The target was the toxin RelE3, from Gammaproteobacteria.

Target sequence: MATVVYSARALDHLEQAFAFLRRENPRAARESVVAIRSAATLLAAHPLAGRRLHGDIRELVISFGQTGYVALYRFVPARQEIRILAIRHQRELHYRP

Starting antibody Fv: VH: QVQLVQSGAEVKKPGSSVKVSCKASGYDLYYYNMHWVRQAPGQGLEWIGYIIPALDKIEYNQKFKDKATITADESTNTAYMELSSLRSEDTAVYYCARINEDRNYWGQGTLVTVSS VL: DIQMTQSPSTLSASVGDRVTITCSASSSVDNLHWYQQKPGKAPKLLIYTASNRASGVPARFSGSGSGTEFTLTISSLQPDDFATYYCHQQSIYYSTFGQGTKVEVK

Predicted starting complex, target first:
């Protein structure tokens, strides 16, 4: 299984997102932690689960309730690492045509 | 208004252990990193490790992997670092710190003295 | 492990001098910070991410560099600037501090 690590930038994004969620909806902040841990477990077992964007950069949508995170990551096969590069909080993940 | 308050100075004998506390106020430590850093008398800063409770993530400097144990207690908003098998070279001031790219918050430091 | 080497270890200077402290990394680093520390006090952040001044830090402090070579410059040393300075890198895995540079009155 691969190891998940977070860049300093990704951790900063998470801190900002947690602060926002805690102010607006404390329950959602706790749900987002569960969702992130589940996503990390998923990526550890399935490094290529995210949608490929450019080169070796991938995107994973992490849903919790009506909202979620979008994580940008890279899989480094030689080190068996998933490097979370950036995280963005999305207000609404569901699309209506 | 973010404040980190550490436990008081300790005097310990070689071979014993010590647990240093770092109580956070003004924020919920569960969602943020907490680093531990030591400074021996007259020496520089040495990184020990960090914890991010929300992510269930703990990392150690290789040098301290068998020496230090970092934990956090969300119910008391307090981080801990335990040092085992103390030796005289473990005499140092130990700091907890929340480190962000543009903001840092440091505890006041805890002097741990190991002497026979 | 990324090793951080500061130069010089000790520097004697007078008020008004331009002071330059360098930090060399054993491999490329992305997040390099500079701290000031006075005796009996916790470190204080001066520069984050190589070149950005932290809030409340006087304009005489500046940082530069990238990759493996970084510099902290104090353009005109003031009495309050006699202290020890540390560079600090944060990688995905861990942090490393340089050994420190003590700036003393000449």
């Amino acid at each position: 299984m691969a190891t998940v690590v977070y860049s300093a930038r990704a951790l900063d994004h998470l801190e900002q997102a947690f602060a926002f969620l805690r102010r607006e909806n404390p329950r959602a902040a706790r749900e987002s932690v569960v969702a992130i841990r589940s996503a990390a477990t998923l990526l550890a077992a399935h490094p290529l689960a995210g949608r490929r964007l450019h080169g070796d950069i991938r995107e994973l949508v992490i849903s919790f309730g009506q909202t979620g995170y979008v994580a940008l990551y890279r899989f480094v096969p030689a080190r068996q690492e998933i490097r979370i590069l950036a995280i963005r909080h999305q207000r609404e993940l569901h699309y209506r045509p | 208004q973010v404040q980190l308050v550490q436990s008081g100075a300790e005097v310990k004998k070689p071979g014993s252990s010590v647990k240093v506390s770092c109580k956070a106020s003004g924020y919920d430590l569960y969602y943020y990193n907490m680093h531990w850093v030591r400074q021996a008398p007259g020496q520089g800063l040495e990184w020990i490790g960090y914890i991010i409770p929300a992510l269930d993530k703990i990392e150690y400097n290789q040098k301290f992997k068998d020496k230090a144990t970092i934990t956090a207690d969300e119910s008391t908003n307090t981080a801990y670092m335990e040092l085992s098998s103390l030796r005289s070279e473990d005499t140092a001031v130990y700091y907890c710190a929340r480190i962000n790219e543009d903001r840092n918050y440091w505890g006041q430091g805890t002097l741990v003295t190991v002497s026979s | 492990d990324i090793q951080m080497t500061q130069s010089p270890s000790t520097l004697s200077a007078s008020v008004g001098d331009r002071v330059t402290i360098t930090c060399s990394a054993s491999s490329s680093v992305d997040n390099l910070h500079w701290y000031q520390q006075k005796p009996g006090k916790a470190p204080k952040l001066l520069i984050y991410t190589a070149s950005n001044r932290a809030s409340g830090v006087p304009a005489r402090f500046s940082g530069s560099g990238s990759g493996t070579e970084f510099t902290l410059t104090i353009s005109s040393l003031q009495p309050d600037d006699f202290a020890t300075y540390y560079c600090h890198q944060q990688s995905i895995y861990y942090s490393t501090f340089g050994q420190g540079t003590k700036v003393e009155v000449k």

All structures and binding outcomes described here were computed, not measured in experiments.

## Variant 1

The first variant combined Tyr30Asn/Leu55Val in the heavy chain (HC) with Tyr93Gly in the light chain (LC), each chain numbered sequentially, and ranked far lower than the starting design. Originally, HC Tyr30 lay against target Val33 and hydrogen-bonded to Arg37, HC Leu55 met target Tyr6 and Leu14, and LC Tyr93 engaged target Val5, Arg79 and Glu81. With all three shortened, the antibody could not be placed reliably, and no single replacement could be blamed.

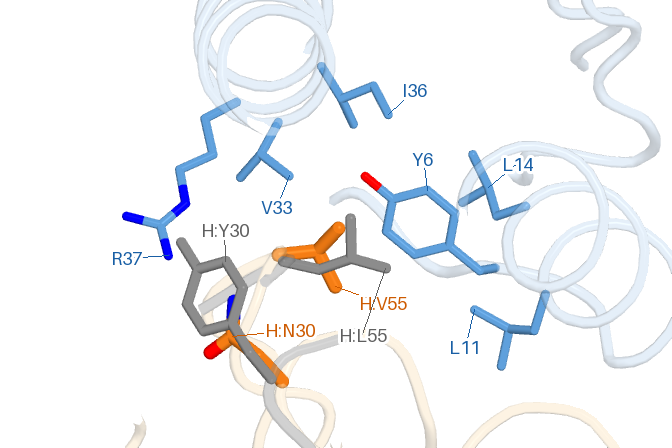
HC Tyr30Asn/Leu55Val on the earlier pose near target Tyr6, Leu14, Val33 and Arg37, with old side chains gray, new ones orange and target residues blue. Dashes in these pictures mark polar contacts in a single prediction; the text follows the consensus of the predictions, so the two can differ.

## Variant 2

LC Tyr93Asn, in CDR-L3, was predicted to be harmless but brought no gain, so the starting design remained the current lead. Asparagine still touched target Val5 but gave up the hydrogen bonds to Arg79 and Glu81, suggesting that those bonds contributed little here.

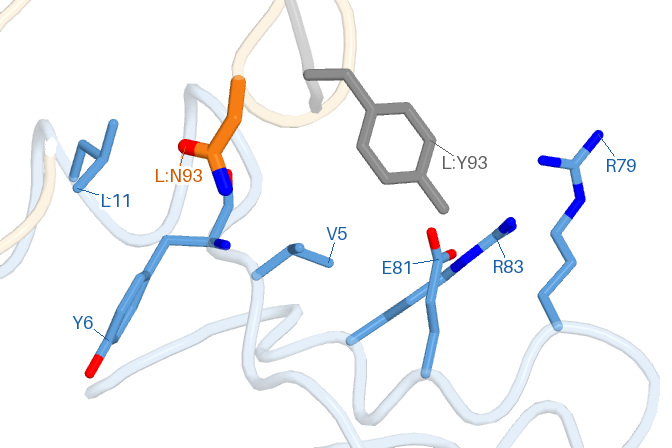
LC Tyr93Asn with target Val5, Arg79 and Glu81.

## Variant 3

With HC Ala54Glu, predicted affinity was far lower. This CDR-H2 alanine had rested against target Val33 while its backbone hydrogen-bonded to Arg37. The variant gave no dependable complex, perhaps because a long, charged side chain could not fit a close, nonpolar site.

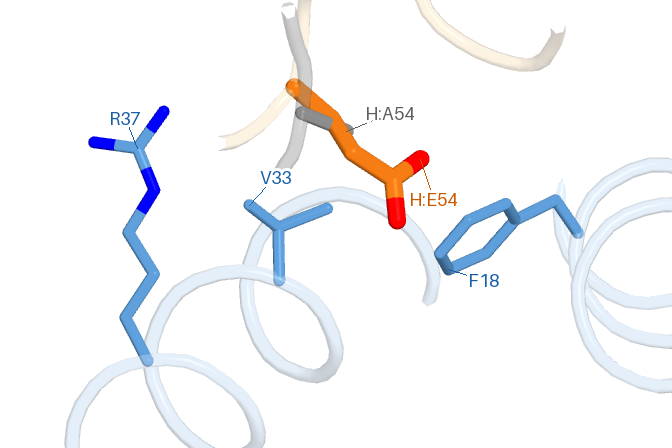
HC Ala54Glu on the earlier pose, with target Phe18, Val33 and Arg37.

## Variant 4

HC Pro53Trp/Leu55Tyr with LC Ile92Leu was predicted to bind more weakly. HC position 53 lost its backbone hydrogen bond to target Arg37, and HC Tyr55 met target Leu14, Val33 and Ile36 but missed Tyr6. CDR-H1 also lost some packing. Because LC Leu92 kept the isoleucine's partners, the HC replacements were the likelier cause.

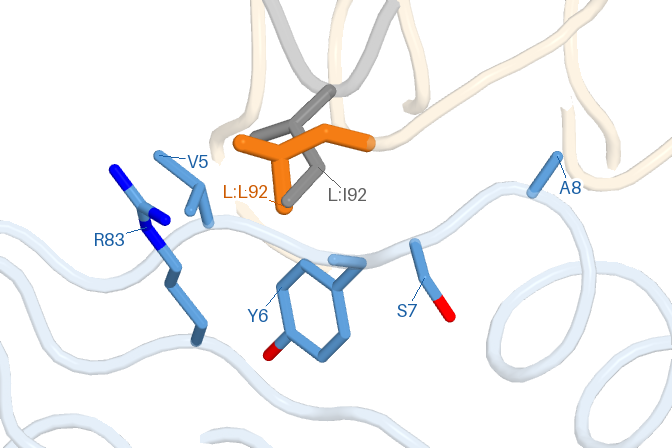
LC Ile92Leu beside target Val5, Ser7 and Arg83.

## Variant 5

HC Tyr32Ser/Lys57Trp/Asn100Tyr, one replacement in each HC loop, ranked far lower. HC Ser32 hydrogen-bonded to target Glu15, where the tyrosine had packed. The other two traded in the opposite direction: HC Lys57's bond to the target Val4 backbone and HC Asn100's bonds to target Asp12 and Glu15 gave way to ring packing. Covering polar groups without satisfying them may have been costly.

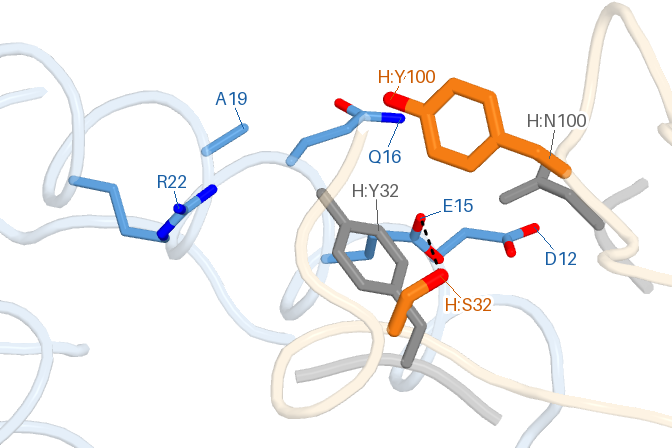
HC Tyr32Ser/Asn100Tyr near target Asp12, Glu15 and Gln16.

## Variant 6

HC Tyr30Trp/Tyr31Asn/Pro53Tyr was predicted to be very harmful. HC Tyr31 had covered target Phe18, Arg22, Ala29 and Val33, a surface probably too broad for asparagine. The antibody moved, bringing HC Trp30 against target Arg88 and breaking the contacts of HC positions 53, 55 and 57. Any of the three replacements could have contributed.

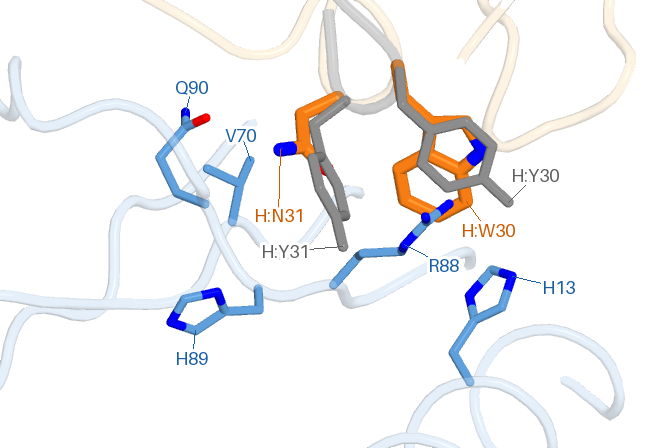
HC Tyr30Trp/Tyr31Asn near target Val70 and Arg88, with the earlier binder laid onto the variant's pose.

## Variant 7

Predicted affinity was much lower with HC Leu55Phe alone. The ring kept target Leu14 and reached Phe18 and Ile36 but left Tyr6. Even a new salt bridge from HC Asp56 to target Arg37 did not compensate. The site appeared to depend on leucine's shape as well as its hydrophobicity.

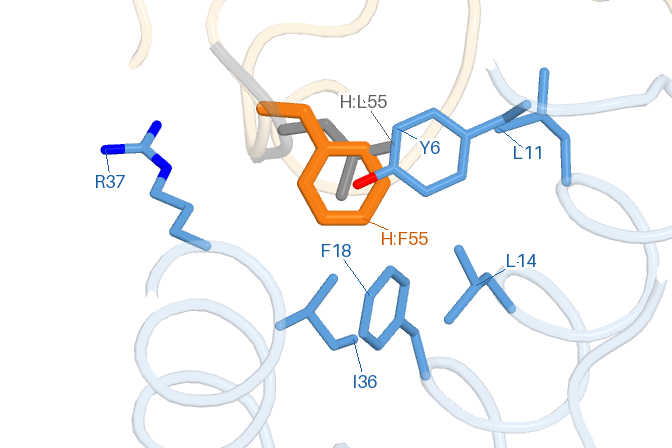
HC Leu55Phe among target Tyr6, Leu14, Phe18 and Ile36.

## Variant 8

HC Tyr30Gln, in CDR-H1, ranked far lower, and its position on the target was uncertain. Glutamine can form hydrogen bonds, but it probably could not reproduce the way tyrosine both covered target Val33 and reached Arg37.

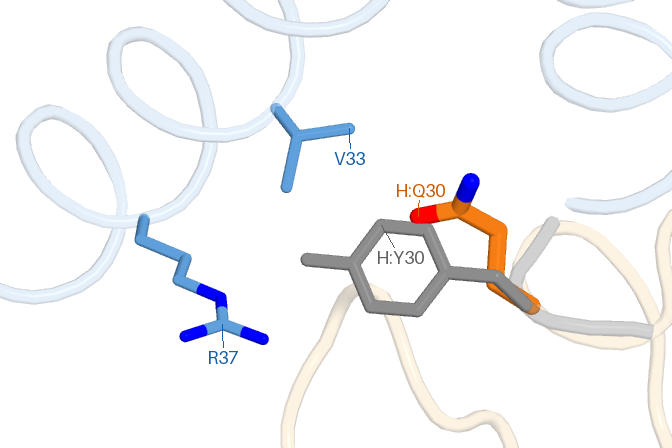
HC Tyr30Gln on the earlier pose, with target Val33 and Arg37.

## Variant 9

The CDR-H3 variant HC Asn100Phe was predicted to bind more weakly. Hydrogen bonds to target Asp12 and Glu15 became packing against those residues and Gln16. Although HC Glu101 gained a bond to target Gln16, a ring with no hydrogen-bond donor was probably a poor partner for two carboxylates.

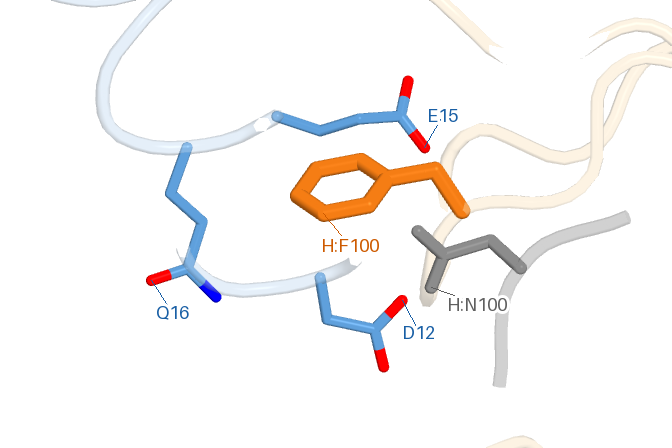
HC Asn100Phe facing target Asp12, Glu15 and Gln16.

## Variant 10

HC Leu55Trp was predicted to be strongly harmful. No trustworthy pose emerged, so its contacts could not be read. As with phenylalanine, a rigid ring seemed ill suited to the space leucine occupied beside target Tyr6 and Leu14.

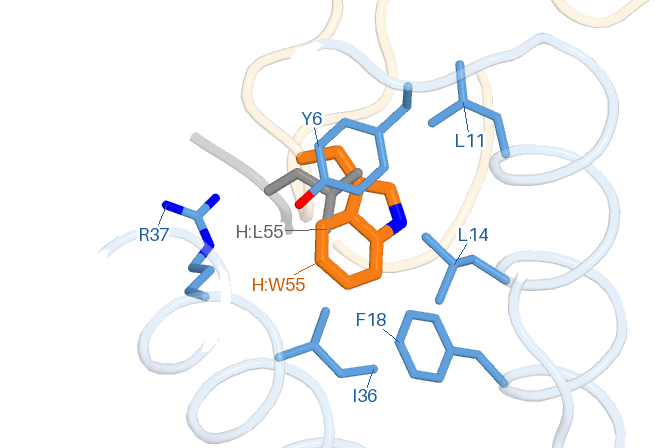
HC Leu55Trp with target Tyr6, Leu14 and Phe18.

## Variant 11

HC Asp28Ser/Tyr30Trp/Tyr32Lys, all in CDR-H1, gave far lower predicted affinity. HC position 28 still only grazed target Arg22, and HC Lys32 stayed against target Glu15, but HC Trp30 found no stable partner. The antibody shifted, and CDR-H2 lost contacts with target Val33 and Arg37. The tryptophan was a plausible cause, though this variant did not isolate it.

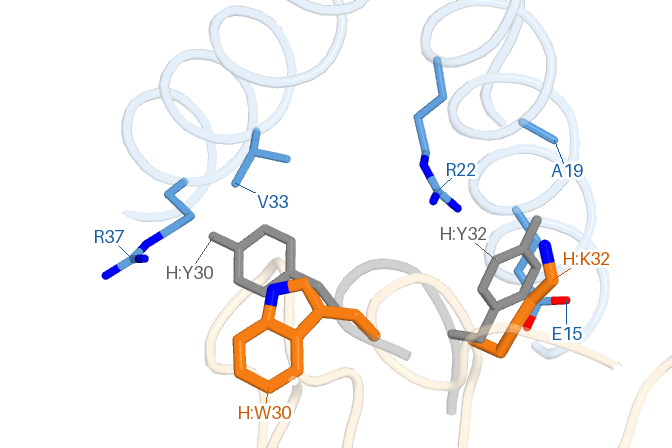
HC Tyr30Trp/Tyr32Lys near target Glu15, Val33 and Arg37.

## Variant 12

HC Asp28Glu/Ile52Pro/Arg98Trp ranked far lower and yielded no reliable complex. HC Asp28 and HC Arg98 had scarcely reached the target, whereas HC Ile52 had rested on target Leu11. Proline restricts the backbone and tryptophan adds bulk, so distorted loops were one possible explanation.

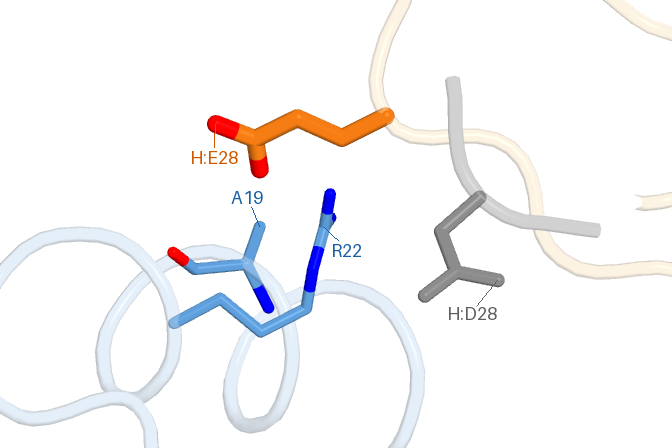
HC Asp28Glu on the earlier pose, with target Ala19 and Arg22.

## Variant 13

HC Asn100Gln was predicted to bind more tightly and became the current lead. Where asparagine had hydrogen-bonded to target Asp12 and Glu15, glutamine lay against both, touched Leu11 and bonded to the Ala8 backbone. HC Glu101 also settled against target Asp12. The extra methylene probably added reach and packing while keeping the polar amide that the aromatic replacements lacked.

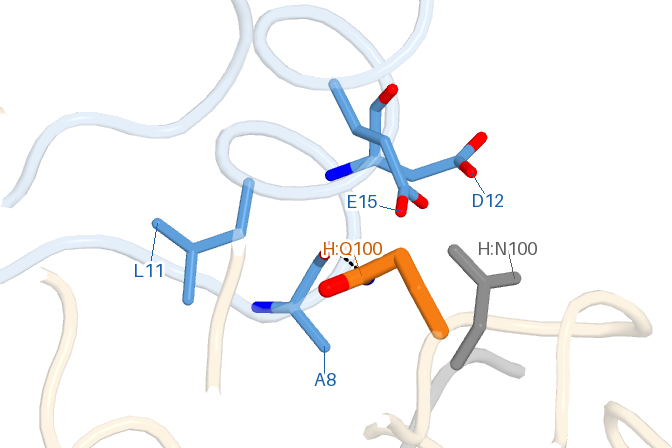
HC Asn100Gln with target Ala8, Leu11, Asp12 and Glu15.

## Variant 14

Adding HC Tyr30Trp to the current lead made predicted affinity far lower. The tyrosine had lain against target Arg30 and Val33, and with tryptophan no convincing arrangement was found. Aromatic character alone was apparently insufficient here.

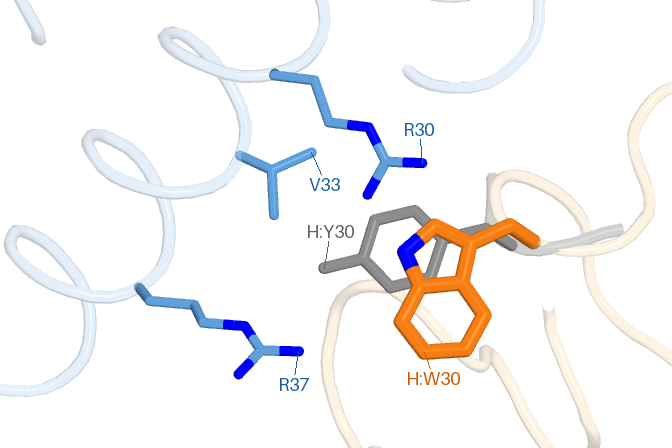
HC Tyr30Trp on the earlier pose, with target Arg30, Val33 and Arg37.

## Variant 15

LC Tyr93Thr ranked far lower than the current lead. Hydrogen bonds to target Arg79, Glu81 and Arg83 disappeared, threonine touched only target Val5, and the antibody shifted. Asparagine had made that same contact harmlessly in the starting design, so the lost bonds did not fully explain the result. Threonine's branching or the different background may have mattered.

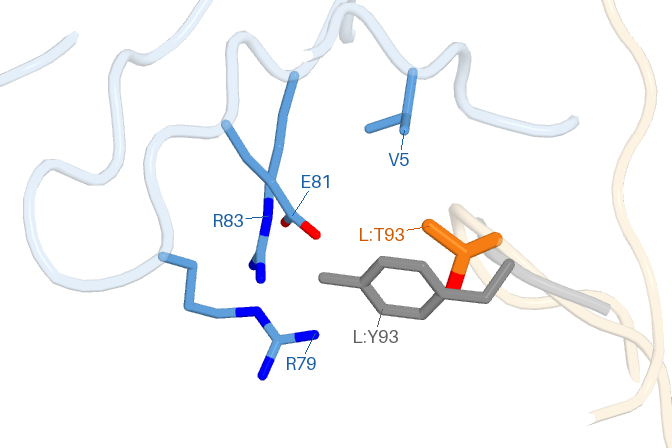
LC Tyr93Thr beside target Val5, Arg79, Glu81 and Arg83.

## Variant 16

HC Ile52Phe/Glu101Ile with LC Ile92Phe was predicted to be helpful, and all three joined HC Gln100 in the current lead. HC Phe52 kept target Leu11 and added Glu15 and Phe18. HC Ile101 removed a negative charge near target Asp12 and lay against Arg9 and Asp12. LC Phe92 retained target Val5, Tyr6, Ser7 and Arg83 and extended to Leu85.

Nearby, HC Asn33 gained hydrogen bonds to target Glu15, and HC Tyr50 met target Leu11. Losses included HC Arg98's salt bridge to target Glu15 and HC Gln100's bond to target Ala8. Broader packing and reduced repulsion plausibly outweighed these, but no single replacement could be credited.

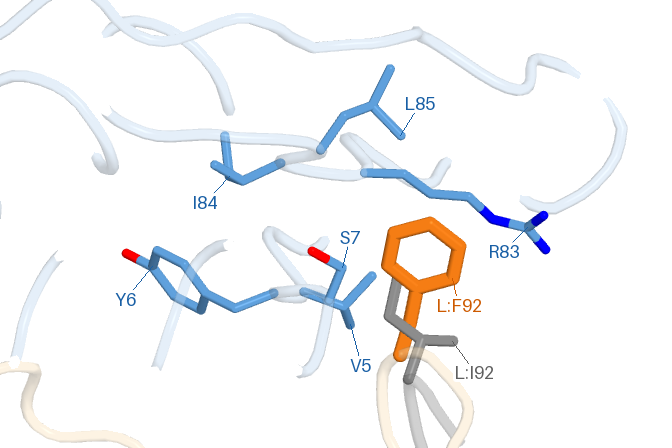
LC Ile92Phe with target Val5, Tyr6, Ser7, Arg83 and Leu85.

## Variant 17

LC Ser91Asp left predicted affinity about the same and was not carried forward. Serine had only brushed target Tyr6, and aspartate brushed Tyr6 and Ala8, probably too lightly to matter. HC Ile101 lost its contact with target Arg9 at no evident cost.

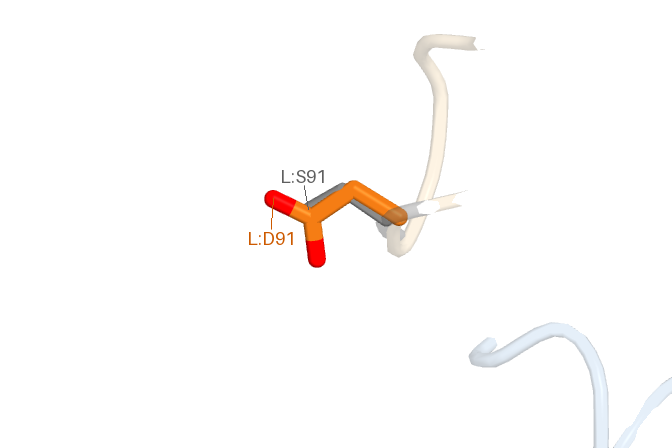
LC Ser91Asp, with no target residue close enough to be drawn.

## Variant 18

HC Ile101Arg ranked about level with the current lead, which kept its isoleucine. Packing against target Arg9 and Asp12 gave way to a marginal contact with Asp12, without a salt bridge. This tolerance suggested that isoleucine's packing was not essential.

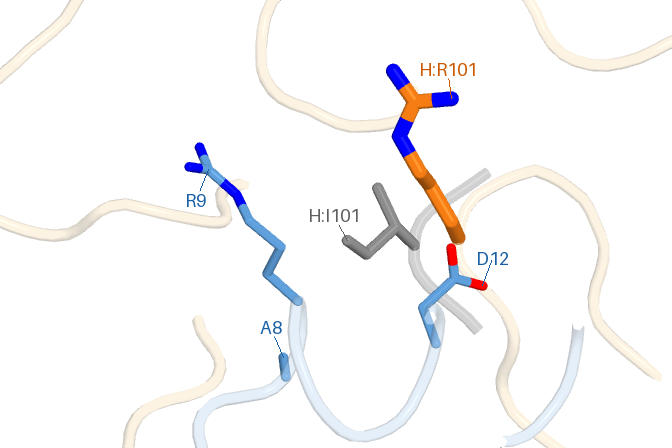
HC Ile101Arg near target Ala8, Arg9 and Asp12.

## The resulting design

The overall best was variant 16, carrying HC Ile52Phe/Asn100Gln/Glu101Ile and LC Ile92Phe. It ranked far higher than the starting design, and its interface was modelled with confidence.

Final sequence: VH: QVQLVQSGAEVKKPGSSVKVSCKASGYDLYYYNMHWVRQAPGQGLEWIGYIFPALDKIEYNQKFKDKATITADESTNTAYMELSSLRSEDTAVYYCARIQIDRNYWGQGTLVTVSS VL: DIQMTQSPSTLSASVGDRVTITCSASSSVDNLHWYQQKPGKAPKLLIYTASNRASGVPARFSGSGSGTEFTLTISSLQPDDFATYYCHQQSFYYSTFGQGTKVEVK

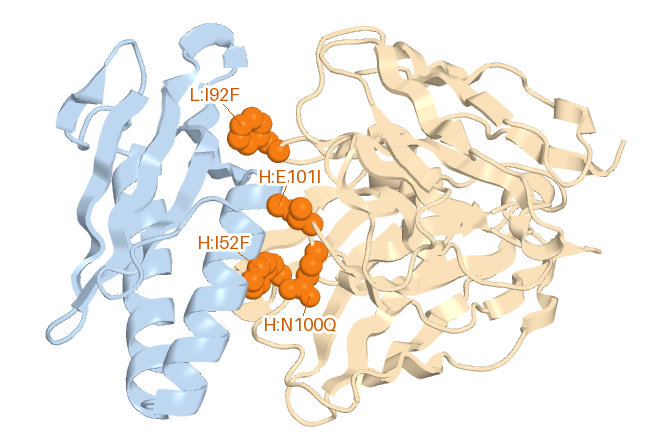
The whole final complex, with the target pale blue, the binder pale orange and side chains that differ from the start as orange spheres.

## What the predictions favored

Against the target's nonpolar helical surface, the predictions favored closely fitted side chains in CDR-H1 and CDR-H2. The clearest cases were HC Tyr30 and the small HC Ala54 at target Val33 and Arg37, and HC Leu55 at target Tyr6 and Leu14. Aromatic packing came also from HC Tyr31 and HC Phe52 around target Phe18, and from LC Phe92 on the target's strands, although these positions were only changed in combinations.

At the acidic patch of target Asp12 and Glu15, they favored a flexible amide, HC Gln100, which finally hydrogen-bonded to target Glu15 alongside HC Asn33. HC position 101 accepted isoleucine or arginine, and an acid there was probably less suitable. HC Lys57 and LC Tyr93 added hydrogen bonds to target Val4 and Arg79, respectively.

The choices to avoid, by these predictions, were rings at HC 55 or HC 100, glutamate at HC 54, glutamine or tryptophan at HC 30, and threonine at LC 93.